# Substitutions in an antibody Fv against a cyanobacterial DUF2996 protein

The Fv covers a surface of a DUF2996 domain-containing protein from Cyanobacteriota where strands meet their neighbouring loops, mixing aromatic and aliphatic side chains with charged ones. All structures and binding effects described here come from computation, not from experiment.

Target sequence: MSETPETAAKRPVKEKAPALEDLPFAEFVGQHFVPKLGTALQEAGATDAVVELQDLAVQGRWGSYRFAVYFAKPELNAQKAFACGPRDRTLGTLEPFLIDERKITLDLLVFGVVQRLNAQKWLTIN

Starting Fv: VH: QVQLQESGPGLVKPSQTLSLSCTVSGGSITTSGSQWSWIRQYPGKGLEWIGYILGDGVTNYNPSLKSRITISQHTSENQFSLKLNSVTVADTAVYYCARAYSPYYFSSAFDIWGQGTMVTVSS VL: QSVLTQPPSASGSPGQSVTISCTGTSSDPGFELEFSWYQHHPGKAPKLIISEDSKRASGVPDRFSGSKSGNTASLTVSGLQAEDEAEYYCSSLVNILTPVFGGGTKLTVL

Modelled complex:
Amino acid sequence: MSETPETAAKRPVKEKAPALEDLPFAEFVGQHFVPKLGTALQEAGATDAVVELQDLAVQGRWGSYRFAVYFAKPELNAQKAFACGPRDRTLGTLEPFLIDERKITLDLLVFGVVQRLNAQKWLTIN
Amino acid sequence: QVQLQESGPGLVKPSQTLSLSCTVSGGSITTSGSQWSWIRQYPGKGLEWIGYILGDGVTNYNPSLKSRITISQHTSENQFSLKLNSVTVADTAVYYCARAYSPYYFSSAFDIWGQGTMVTVSS
Amino acid sequence: QSVLTQPPSASGSPGQSVTISCTGTSSDPGFELEFSWYQHHPGKAPKLIISEDSKRASGVPDRFSGSKSGNTASLTVSGLQAEDEAEYYCSSLVNILTPVFGGGTKLTVL
Repeated sequence: MSETPETAAKRPVKEKAPALEDLPFAEFVGQHFVPKLGTALQEAGATDAVVELQDLAVQGRWGSYRFAVYFAKPELNAQKAFACGPRDRTLGTLEPFLIDERKITLDLLVFGVVQRLNAQKWLTIN
Repeated sequence: QVQLQESGPGLVKPSQTLSLSCTVSGGSITTSGSQWSWIRQYPGKGLEWIGYILGDGVTNYNPSLKSRITISQHTSENQFSLKLNSVTVADTAVYYCARAYSPYYFSSAFDIWGQGTMVTVSS
Repeated sequence: QSVLTQPPSASGSPGQSVTISCTGTSSDPGFELEFSWYQHHPGKAPKLIISEDSKRASGVPDRFSGSKSGNTASLTVSGLQAEDEAEYYCSSLVNILTPVFGGGTKLTVL
């Protein structure tokens, strides 16, 4: 996203490119969050990780494990919840996810998921 | 069109495990966006939410009961179940199963309820 | 105790209007409560009448209406009929995750 023609420059300070977080929810999640999370998981040792958006949940699986990030609304700043566990069993209990954060960014979302999975020791590399 | 029916014993002895099932008809327990809850009403008191299981198998439990609750999904029978361990007289209540539906996953709007089953905890 | 506070009782005469309040407390100042309302006649299952603060459930007469101001929800029953005599419960979510019910209001039609 860039801009702008020289002839239309009447608003000098408001011509900055929009942040990724300003994209519509489905576009941000599908084009940026899901792919970046997939890459981050693969770099952390989940080399067969698959991540996808289904409805308002970002779901991932690899090996014998899975997780989900649930969004309360189709908005990045909506309240969110997280669950993870073995792929062939009921996921663990839902826990609040990033609910104390005033501003949600792509990096925070990705880091938050990876940190939760590391805390559960699901991403331990041999 | 979706209907819920609770089943299980009406009498349970103290310290035993209360086990209830909810049979779902007219719809699938795995429907996306569905929440399948257990809710109870102690005599002379209001409603208390016990826990839910989502269509994808994720659970959430009332913190005050969490250590004693297991809610499970039995997809081949289109049922979900409640086990409540170590019951006491305080667990005597009418137990309902109920559905909430939301594309947002976070809802307190239970639009379909079973008829309820009375469970008495007594020696 | 419930995080949702309702008056224990309310009353009105046939044809009048009654409003039942439900006030919530949230420990997260950024979390906005969203309310549902239930009608519960003795011996029957509770019935959802209002969701999303003001959305009437299917089959519920339009004399039932819901509203919210801040973290206080209101259920108004207009044109009271004898069949409206019941217990009414509000419900919401605590910390995004946990459904909770108010203590209930017994509505008497005089």

Numbering is sequential along each chain. Binder residues are marked HC (heavy chain) or LC (light chain), and unmarked residues belong to the target. Each variant is built on and compared with the current lead, initially the starting Fv.

## HC G57R and HC F106R

This pair is predicted to impair binding. In the lead, HC G57 in CDR-H2 only grazes T90 and L91, whereas HC F106 in CDR-H3 rests against Y70, A72 and A81. The variant has no reliable pose. A charge on that largely nonpolar patch may be costly, although either substitution could be responsible.

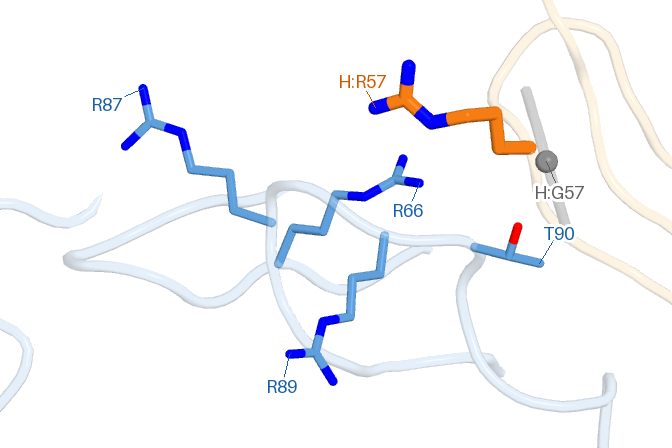
HC G57R near target R66, R87, R89 and T90, with the old side chain in gray, the new one in orange and target residues in blue. Throughout, dashed lines are the polar contacts of just the one model drawn; the description keeps to bonds found in a majority of the models.

## HC N60W and HC F106E

Together these make a poorer predicted binder. HC N60 in CDR-H2 originally brushes T93 and L94, and the variant cannot be placed with confidence. Glutamate may suit the HC F106 site as poorly as arginine, but the bulky tryptophan could also interfere.

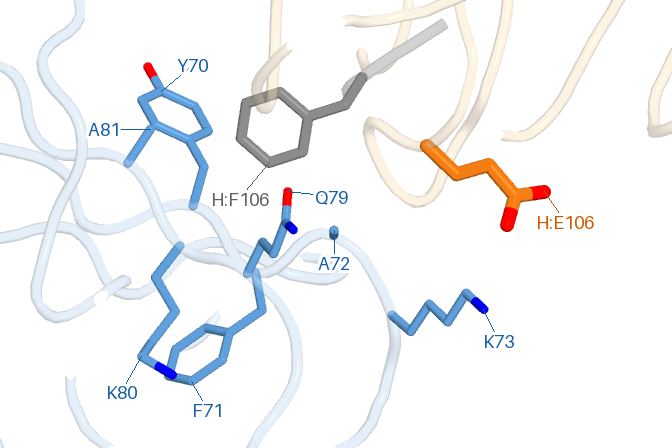
HC F106E, overlaid on the earlier design's pose, with target Y70, A72, K80 and A81.

## HC G57R and LC F31Y

Predicted binding is essentially unchanged, and the lead stays. HC R57 lies against R89 and hydrogen bonds to the backbones of R87 and L91, but approaches the like-charged R66. In CDR-L1, LC Y31 retains little of the phenylalanine's contact with Q79. HC T59 gains contact with T90, while LC I96 loses K80. Since HC G57R is tolerated here, HC F106R is the likelier cause of the first variant's loss.

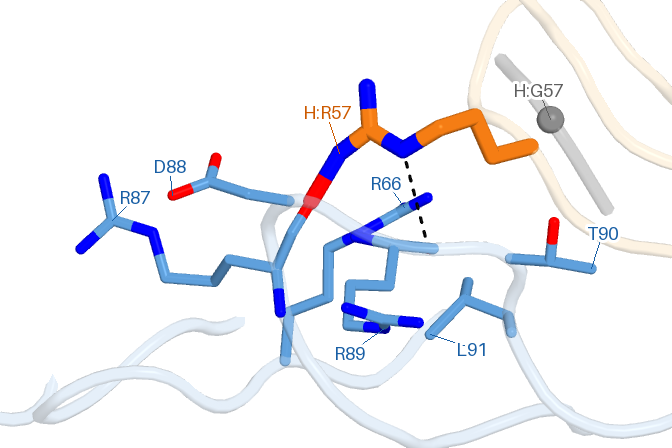
HC G57R with target R66, R87, R89 and L91.

## HC T59Y

The modelled interface neither improves nor deteriorates appreciably. Tyrosine keeps this CDR-H2 position's main-chain hydrogen bond with L94 and adds packing against T90, G92 and T93. The extra contact apparently contributes little, and the substitution is not kept.

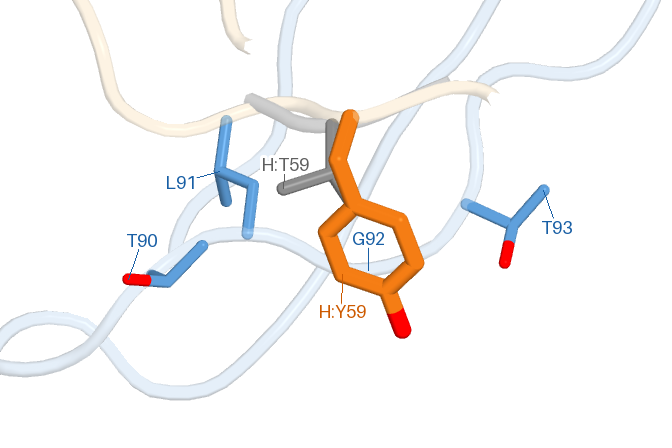
HC T59Y beside target T90, L91, G92 and T93.

## HC D56S and LC I96M

This variant is predicted to bind more weakly. In the lead, HC D56 in CDR-H2 hydrogen bonds to Y70 and, through its backbone, to R66, while LC I96 in CDR-L3 sits against Q79 and K80. No dependable pose emerges. Removing the acid or exchanging a branched side chain for a flexible one could each contribute.

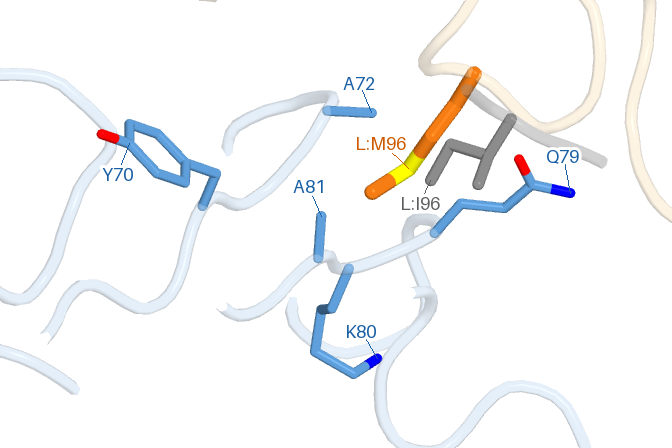
LC I96M with target Y70, Q79, K80 and A81.

## HC S32T and HC Y105R

The result is a predicted loss. Before substitution, HC S32 in CDR-H1 hydrogen bonds to D55, and HC Y105 in CDR-H3 covers L56, A57 and Y70. The new pose is uncertain. Threonine keeps a hydroxyl, so replacing the ring with a charge is the more plausible cause, though it is not isolated.

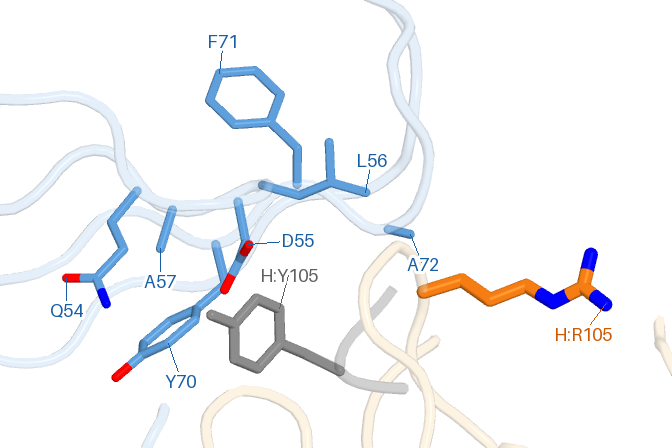
HC Y105R, superimposed on the earlier design's pose, with target D55, L56, A57 and Y70.

## HC T59S and LC F31Y

This combination is a comparable predicted binder and is not adopted. HC S59 preserves the main-chain bond with L94, and this time LC Y31 lies against Q79 as phenylalanine does. Neither the lost methyl nor the added hydroxyl seems to matter much.

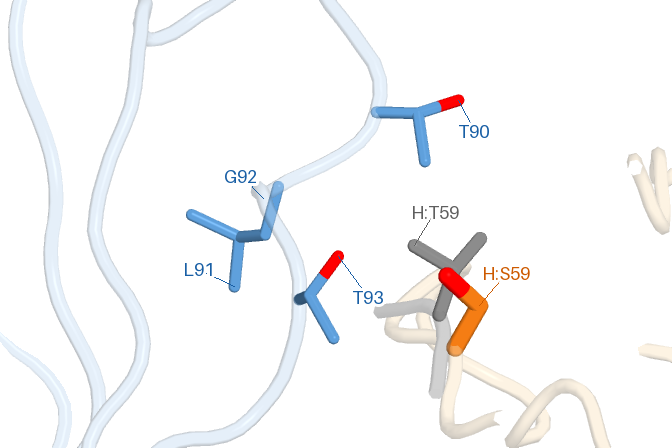
HC T59S beside target T90, L91, G92 and T93.

## HC T59V

Valine leaves predicted binding about level, so the lead stands. It only skims the loop from T90 to L94, and the main-chain bond with L94 is no longer evident. With tyrosine and serine also tolerated, this position appears undemanding.

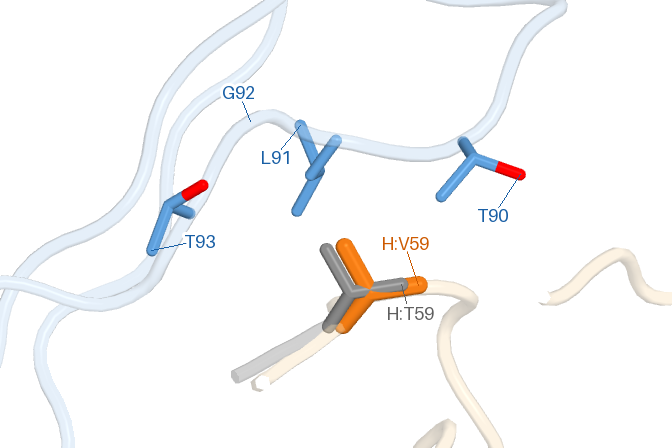
HC T59V against the target loop from T90 to T93.

## HC V58I and HC Y104K

There is no clear predicted gain or loss, and neither substitution is retained. In CDR-H2, HC I58 keeps valine's contacts with A83 and L94 but loses Y70 and L91. In CDR-H3, HC Y104 lies against L56, A72, K73 and P74, whereas lysine merely grazes A72. The contacts do not explain why these losses cost so little.

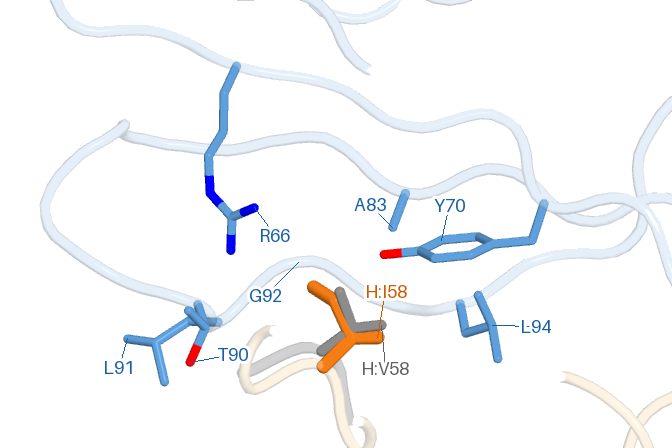
HC V58I among target Y70, A83, L91 and L94.

## HC Y105D

With this single substitution, the modelled interface deteriorates. The ring that covers L56, A57 and Y70 gives way to a short carboxylate, and the Fv no longer takes a reliable pose. As with arginine here, the likely problem is a charge where nonpolar packing is favored.

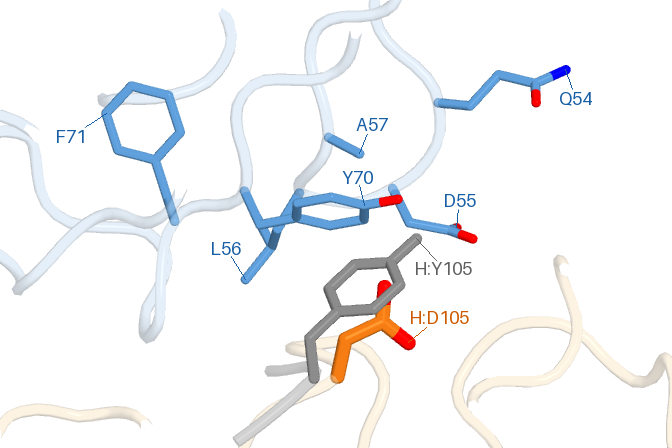
HC Y105D with target D55, L56, A57 and Y70.

## HC D56N and HC F106G

The doubly substituted Fv is a poorer predicted binder, and its placement is uncertain. Asparagine removes the charge from the residue that bonds to Y70, and glycine deletes the ring lying on Y70, A72 and A81. Either may matter, since both positions also figure in earlier predicted losses.

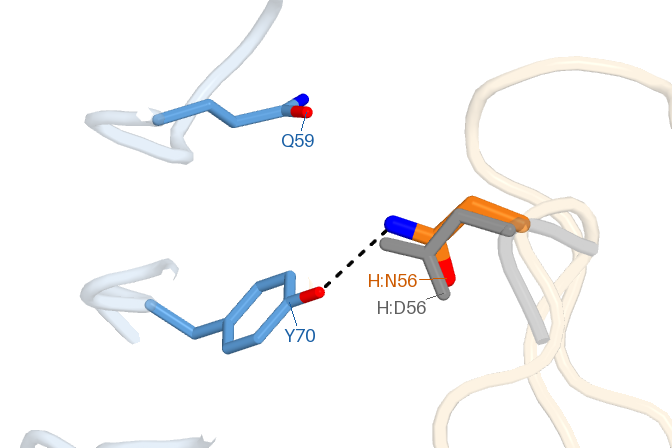
HC D56N near target Q59 and Y70.

## LC P99L

This variant is predicted to bind far more tightly and becomes the current lead. Neither proline nor leucine at this CDR-L3 position makes steady contact with the target, and the only new contact is HC N60 against L94. That hardly explains so large a gain. Replacing the rigid proline may let the loop, or the pairing of the chains, settle more favorably.

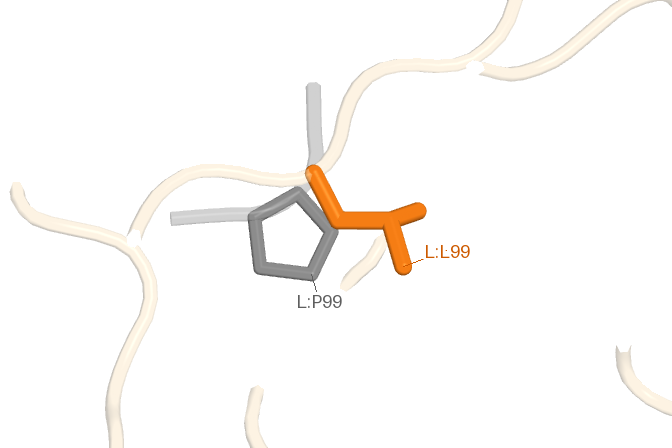
LC P99L, with no target residue close enough to be drawn.

## HC G33Y and HC G57D

Added to LC P99L, this pair is predicted to improve binding, and both are carried forward. In CDR-H1, where glycine has no lasting contact, HC Y33 rests on D55 and hydrogen bonds to the L56 backbone. HC D57 packs against and hydrogen bonds to T90, and forms a main-chain bond with L91. Contact with Y70 is gained by HC D56 and lost by HC V58. Both new side chains plausibly fill unused space, but their contributions cannot be separated.

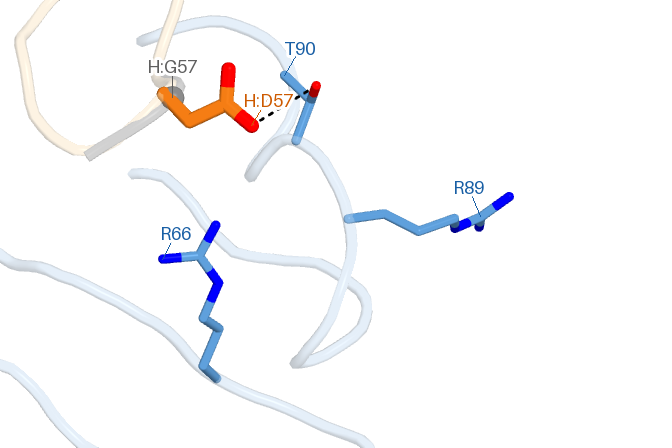
HC G57D with target R66, R89 and T90.

## HC D56E and HC V58A

The modelled interface improves, making this variant the current lead. HC E56 still lies against Y70 but loses aspartate's hydrogen bond to it. HC A58 gives up A83, keeps L91 and L94, and regains Y70. Between them, HC D57 now forms a salt bridge with R66 and a hydrogen bond to the L91 backbone. The pair may let CDR-H2 seat its charge better, although neither substitution is tested alone.

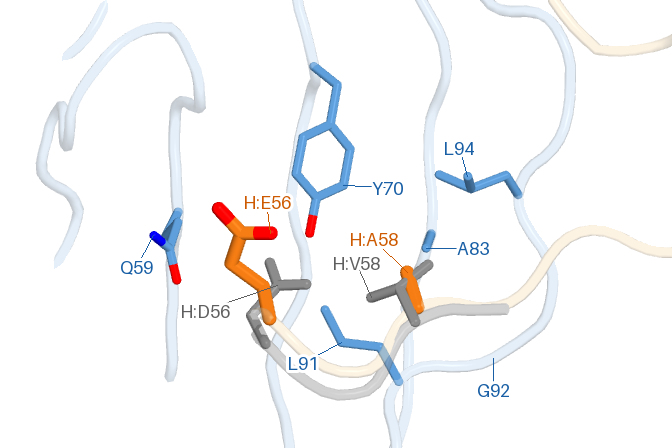
HC V58A and HC D56E with target Q59, Y70, A83, L91 and L94.

## The resulting Fv and what the target favors

The best design combines HC G33Y, HC D56E, HC G57D, HC V58A and LC P99L. It is a far better predicted binder than the starting Fv, and its interface is modelled with confidence.

Final Fv: VH: QVQLQESGPGLVKPSQTLSLSCTVSGGSITTSYSQWSWIRQYPGKGLEWIGYILGEDATNYNPSLKSRITISQHTSENQFSLKLNSVTVADTAVYYCARAYSPYYFSSAFDIWGQGTMVTVSS VL: QSVLTQPPSASGSPGQSVTISCTGTSSDPGFELEFSWYQHHPGKAPKLIISEDSKRASGVPDRFSGSKSGNTASLTVSGLQAEDEAEYYCSSLVNILTLVFGGGTKLTVL

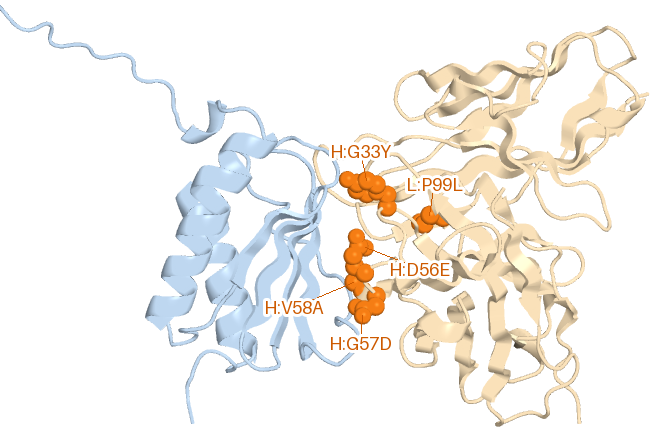
The whole final complex, with the target in pale blue, the binder in pale orange and side chains that differ from the start as orange spheres.

The predictions favor aromatic rings at HC Y105 and HC F106, over the patch formed by L56, A57, Y70, A72 and A81. They disfavor a charge at either position or glycine at HC 106, though only HC Y105D is tested alone. HC L54 also covers Y70, while HC Y52 and LC L97 supply nonpolar contact with L94.

In CDR-H2, the favored combination is an acid at HC 56, an aspartate at HC 57 facing R66, and a small nonpolar residue at HC 58. Variants lacking the acid at HC 56 are poorer predicted binders, although each carries another substitution. HC T59 pairs with the target loop mainly through its backbone and tolerates varied side chains, and HC Y104 also appears replaceable.

At the edges, the preferred design places HC S32 and HC Y33 against D55, and LC F31 and LC I96 against Q79. Finally, the predictions strongly favor leucine over proline at LC 99, a position with no steady target contact of its own.